Designing a minibinder against the ferric uptake regulation protein

The target is the bacterial ferric uptake regulation protein: MQRNTRQRAAICAALDAAGRPLSPAEVLAVAREQVPGLGQATVYRALKSLAEEQAIDTVALPGEAPRYEARRPQHHHHFKCTRCLRVFDVSGCPGGLAALTPPGFALEGHELVLYGRCDACTAAAA

The starting binder, 66 residues long: SRAKKIIKKYADLLKEEDPDEGEGVEAMAENAIEGNDYEILESIAKEDPELRRKMAEELEEALAAA

The predicted pose of the binder on its target:
């Protein structure tokens, strides 16, 4: 019981500190700083459970394994670095999405994923 | 997808002995399929030698059948 609570707390703390979506491998690496014996299967189970409870958010990029982030009420989107493969948060929406909607269609939602190089990978390529 | 079925079958067997571990392995398999991530499958096999052996047997059968 107490062990599971420590493990879940370390996983949540890893997501809170990251300020971006993390893969389960990234979560494991960070959470092991608090719980050194933390196992891989335990992290995957905890992330699934936390997401089902709506305590954290799942970030589903097309064709990719899920990543996870601390739950936030603000609408936001994601940027994936094609070099280092990290995912970052993007605040806000572009205007003009309704203009892309065919005549007579009603836009009810959108998902936006940007792809490119993050600041670190852009600097490394310079 | 055949490797996913093998891992899910093994995860179900693990759930009888250790439900938490079995659920974890199942979640790993689900992630591997969504990302086509061979590294996740290898990492499962590294941490569980019995699963590693069973996966090798089933993968050999799958390749022979294909």

All the structures and outcomes here come from computational predictions of the binding interface, and none from measurement.

Design 1. We begin with D20E+A27I+N31Q+S43D, and the predicted grip on the target tightens. The starting binder has no reliable placement, whereas this one settles against the target, mainly through its second helix. Glu20, a carbon longer than aspartate, forms a salt bridge and a backbone hydrogen bond with the target's Arg45. Ile27 offers more hydrophobic surface than alanine and rests against the target's Tyr44, Arg45 and Lys48. Gln31 lies against the target's Tyr44 and Pro66 and hydrogen-bonds to its Tyr68, while Asp43, on the third helix, hydrogen-bonds to the target's Gln40. We cannot divide the credit, but all four changes carry forward as the running best.

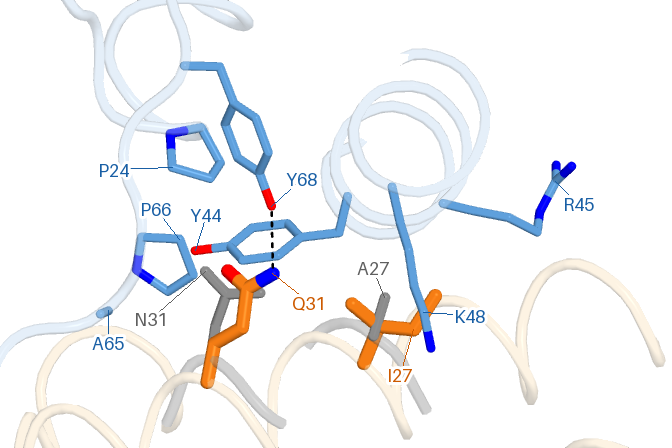
N31Q and A27I near the target's Tyr44, Arg45, Lys48, Pro66 and Tyr68, with old side chains gray, new ones orange and target residues blue. These views use one predicted model apiece and draw its polar contacts as dashes; the description keeps to bonds found in a majority of the models.

Design 2. Next is E20D+E21Y+I27S+D43L, and predicted affinity falls far below the running best. The model can no longer place the binder with confidence. Asp20 keeps its charge but has less reach toward the target's Arg45, small polar Ser27 gives up isoleucine's bulk, and Leu43 has no side-chain group to hydrogen-bond with the target's Gln40. Any of these could be responsible.

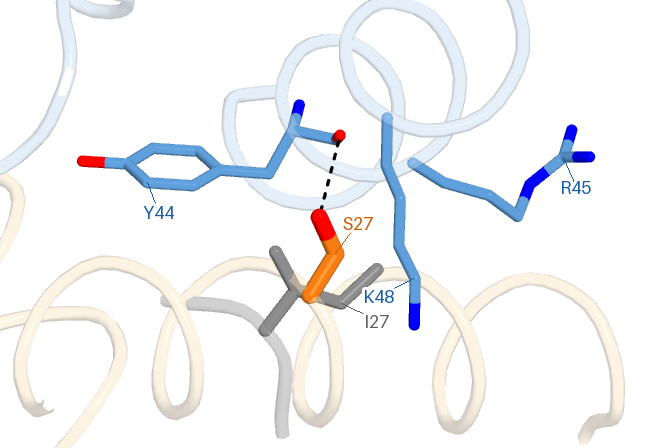
I27S beside the target's Tyr44, Arg45 and Lys48.

Design 3. Under E21A+M28Q+E34M+E47D, modelled binding is severely impaired. No dependable complex emerges. In the running best, the binder's Met28 nestles against the target's Gln40, Ala41 and Tyr44, a job that may suit polar glutamine poorly. The binder's Glu47 has a salt bridge to the target's Arg32 that aspartate might not reach. Its Glu21 and Glu34 only graze the target.

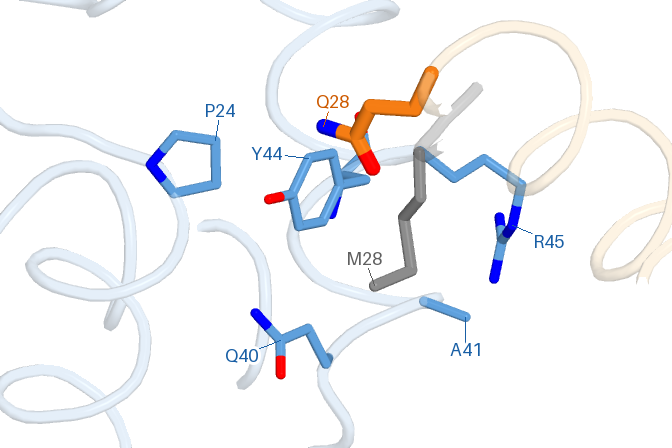
M28Q, overlaid on the earlier pose, near the target's Gln40, Ala41 and Tyr44.

Design 4. The lone change I27L seems to hurt predicted binding. The binder's placement becomes uncertain, although leucine has the same size as isoleucine and much the same hydrophobicity. What differs is that isoleucine branches one carbon closer to the backbone. We can infer that the surface formed by the target's Tyr44, Arg45 and Lys48 is sensitive to shape, and we keep Ile27.

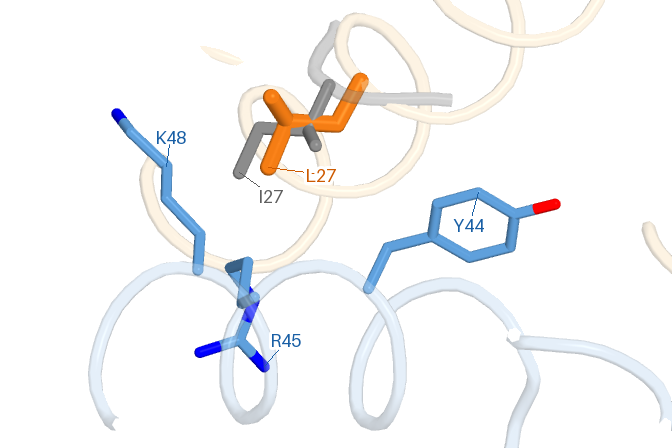
I27L against the target's Tyr44, Arg45 and Lys48.

Design 5. With E20R+Q31G+I40F+E47F, the computed grip loosens greatly. There is no trustworthy pose to inspect, so we reason from the old contacts. Arg20 would bring a positive charge up to the target's Arg45, and Phe47 cannot pair with its Arg32. Gly31 removes the side chain that bonds to the target's Tyr68, and Phe40 adds bulk where isoleucine meets its Tyr44.

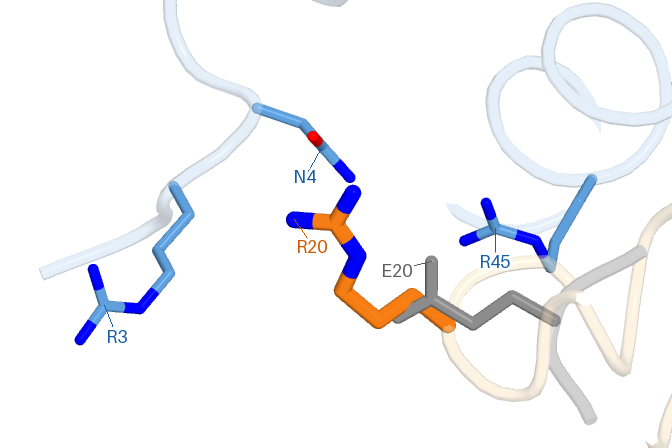
E20R, overlaid on the earlier pose, with the target's Arg3, Asn4 and Arg45.

Design 6. We put A56V on the binder, and predicted affinity rises far above the running best. Position 56 is in the fourth helix, and neither alanine nor valine makes lasting contact with the target. The salt bridge from the binder's Glu47 to the target's Arg32 even disappears, so the contacts do not explain the gain. Perhaps valine helps the binder's own helices fit together. This becomes the running best.

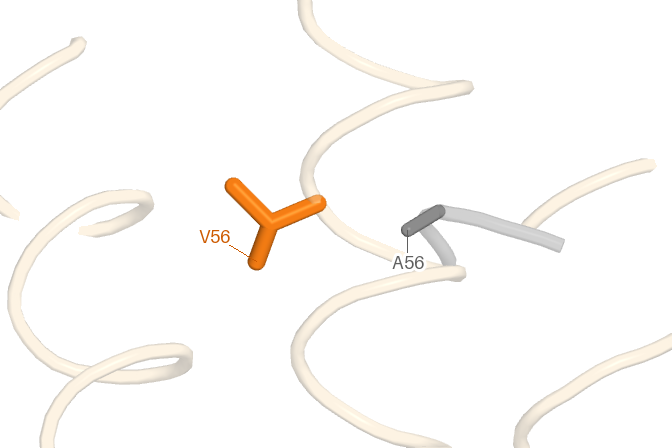
A56V, with the old binder overlaid on the new pose and no target residue near enough to draw.

Design 7. Under D12E+I27A+Q31T+G35K, binding is predicted to be badly impaired. The binder finds no clear seat. Ala27 gives up most of the surface that meets the target's Tyr44, Arg45 and Lys48, and Thr31 is probably too short to reach its Tyr68. Lys35 adds a long side chain where glycine skims the target's loop from Gly63 to Ala65.

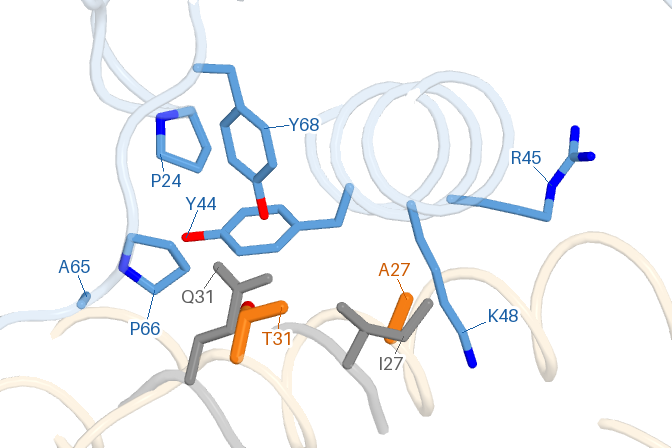
Q31T and I27A near the target's Tyr44, Arg45, Lys48, Pro66 and Tyr68.

Design 8. The changes E21Y+Q31H+D43S+E47D seem, taken together, to do little to predicted binding. His31 keeps the hydrogen bond to the target's Tyr68, and its ring lies against that residue as well as Tyr44, Ala65 and Pro66. Ser43 hydrogen-bonds to the target's Gln40, Tyr21 leans on its Ala41, and the binder's unchanged Glu34 now meets Pro66. Asp47 stays clear of the target. These polar replacements appear to do the old jobs, but the added contacts bring no net gain, and the running best stands.

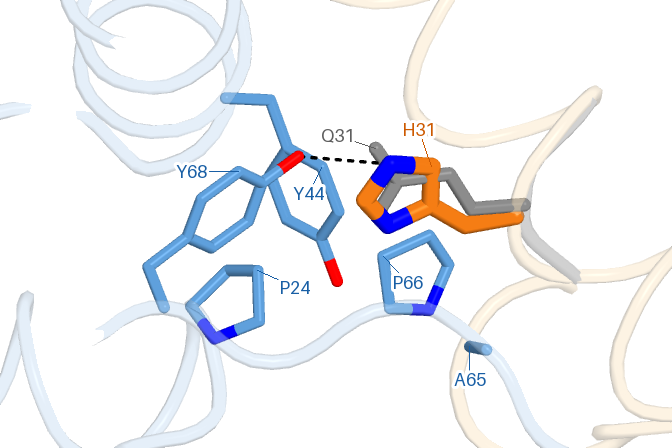
Q31H among the target's Tyr44, Ala65, Pro66 and Tyr68.

Design 9. With E23R+M28Q+Q31I+I40M, the modelled grip loosens sharply. The binding geometry is left unresolved. The binder's Glu23 lies along the target's Arg45, where another arginine could be repelled, and Ile31 cannot supply the hydrogen bond to the target's Tyr68. Gln28 again replaces a well-seated methionine, though its share of the loss is unknown.

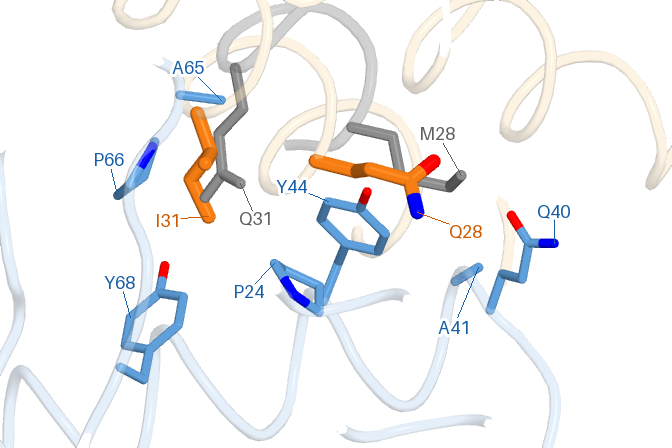
Q31I and M28Q, overlaid on the earlier pose, near the target's Gln40, Ala41, Tyr44, Pro66 and Tyr68.

Design 10. For G24N+I27V+G35K+E47P, predicted affinity drops well below the running best, by a large margin. Again the placement is unreliable. The binder's Gly24 sits just over the target's Ala41, Tyr44 and Arg45, where there may be no room for asparagine. Lys35 could likewise crowd the target's loop. Val27 keeps isoleucine's branching but loses a carbon, and Pro47 constrains a loop of the binder.

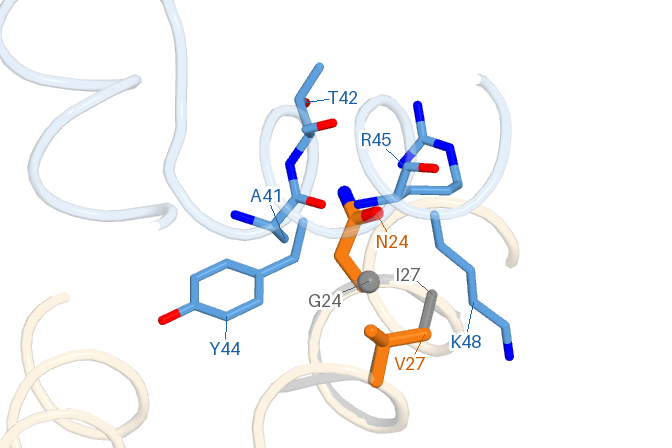
I27V and G24N, overlaid on the earlier pose, beside the target's Ala41, Tyr44, Arg45 and Lys48.

Design 11. Under E20I+E34Q+G35T+D43T, computed binding is greatly impaired. We get no convincing complex. Ile20 forfeits the salt bridge to the target's Arg45, and Thr35 puts a branched side chain near its Gly63, Glu64 and Ala65. Gln34 and Thr43 remain polar and look milder, but we cannot separate their effects.

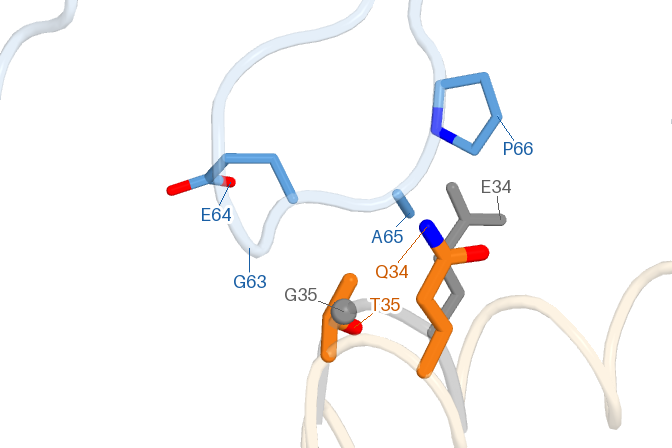
G35T and E34Q by the target's Gly63, Glu64, Ala65 and Pro66.

Design 12. The changes E23R+V25I+I27E+Q31R seem to hurt predicted binding a great deal. The binder has no settled position. Glu27 might look like a partner for the target's Arg45 and Lys48, but it sacrifices isoleucine's hydrophobic fit against them and Tyr44. Arg23 brings like charges together at the target's Arg45, and Arg31 may be too long for the space by its Tyr68.

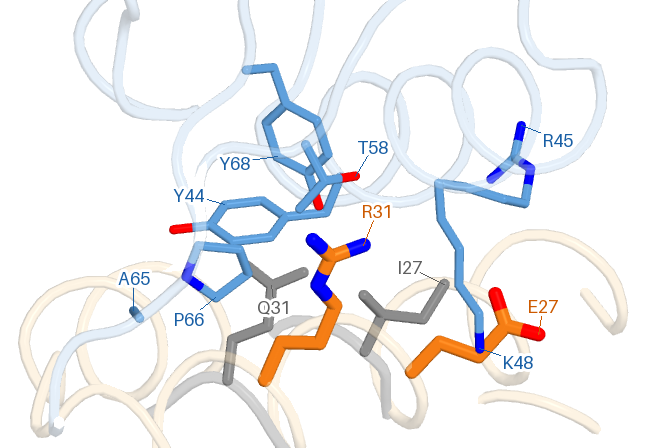
Q31R and I27E, overlaid on the earlier pose, near the target's Tyr44, Arg45, Lys48, Pro66 and Tyr68.

Design 13. With E21L+I27W+Q31L+E47Y, the expected grip loosens drastically. Despite the added hydrophobic surface, the model cannot say where the binder sits. Trp27 is a large ring at a site that disfavors even leucine, and Leu31 has no polar tip for the target's Tyr68. Greasier side chains are evidently not enough.

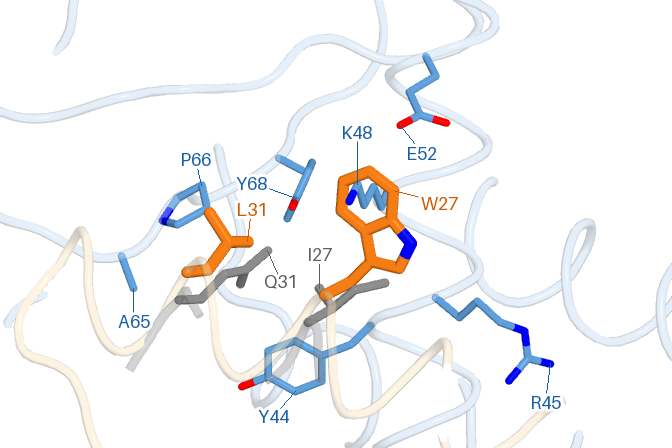
Q31L and I27W, overlaid on the earlier pose, near the target's Tyr44, Arg45, Lys48, Pro66 and Tyr68.

Design 14. We put D12K+E34M+Y38E+P49H on the binder, and predicted affinity increases over the running best. Positions 12, 38 and 49 make no sustained contact with the target before or after. Met34, like the glutamate it replaces, only brushes the target's Gly63, Glu64 and Pro66. Removing a negative charge near Glu64 could help, but the contacts offer no clear explanation. All four changes carry forward.

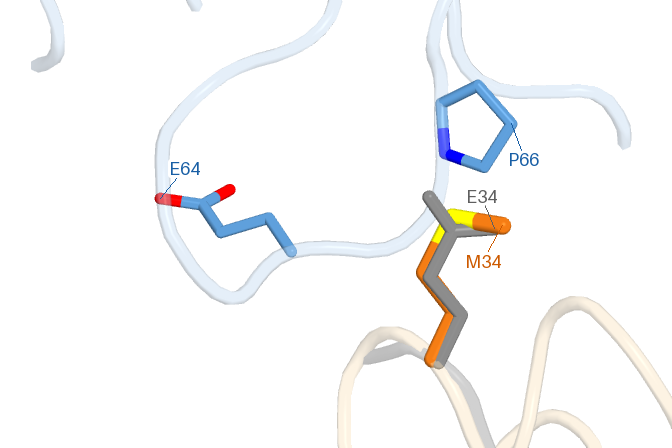
E34M next to the target's Glu64 and Pro66.

Design 15. Under M28F+M34K+G35N+D43T, predicted binding is heavily impaired. The pose becomes doubtful. A rigid Phe28 ring may not fit where flexible methionine follows the target's Gln40, Ala41 and Tyr44. Asn35 again fills the space that glycine leaves beside the target's loop, and Thr43 may disturb the hydrogen bond to its Gln40.

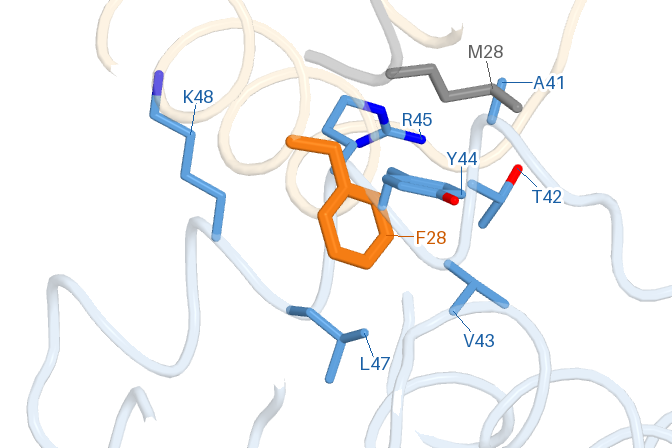
M28F, overlaid on the earlier pose, near the target's Ala41, Tyr44 and Arg45.

Design 16. The changes I27A+M28T+I40T+D43R seem to do great harm to modelled binding. No credible pose remains. The binder's Ile27, Met28 and, more lightly, Ile40 all touch the target's Tyr44, so shrinking them together probably strips away much of its cover. Arg43 also swaps a short acid for a long base beside the target's Gln40.

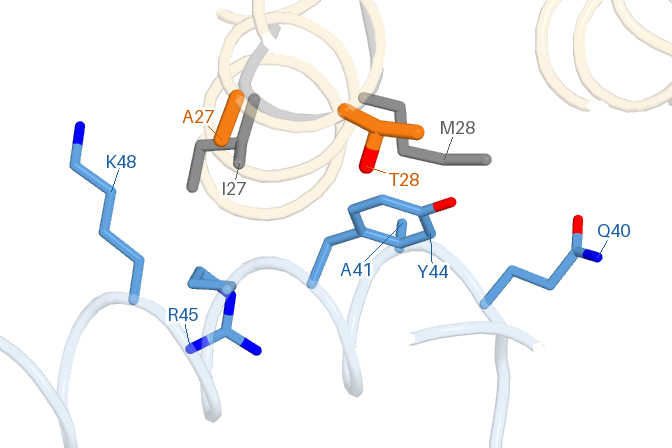
I27A and M28T, overlaid on the earlier pose, near the target's Gln40, Ala41, Tyr44, Arg45 and Lys48.

The best design overall is design 14, which carries the changes from designs 1 and 6 along with its own. Its interface is modelled with confidence, and it is predicted to bind far better than the start.

Its sequence is: SRAKKIIKKYAKLLKEEDPEEGEGVEIMAEQAIMGNDEEILEDIAKEDHELRRKMVEELEEALAAA

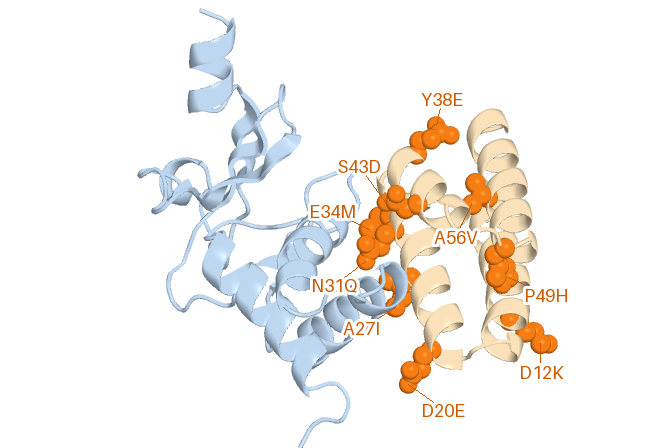
The final complex, with the target pale blue, the binder pale orange and side chains that differ from the start as orange spheres.

So what does this target want? The predictions favor a binder helix laid across the target's Tyr44 and Arg45, with Ile27 and Met28 as its hydrophobic center. The evidence is most direct at binder position 27, where even leucine does worse. Around that center, they favor Glu20 and Glu23 by the target's Arg45, a hydrogen-bonding glutamine or possibly histidine at 31 for its Tyr68, and a short polar aspartate or possibly serine at 43 for its Gln40. Val56 is favored too, though it lies away from the target.

The predictions disfavor designs that put positive charge at binder position 20 or 23, replace Ile27 or Met28, remove the hydrogen-bonding group at 31, or add side chains at Gly24 and Gly35. Apart from the one about Ile27, these warnings rest on changes made in groups, so they remain inferences.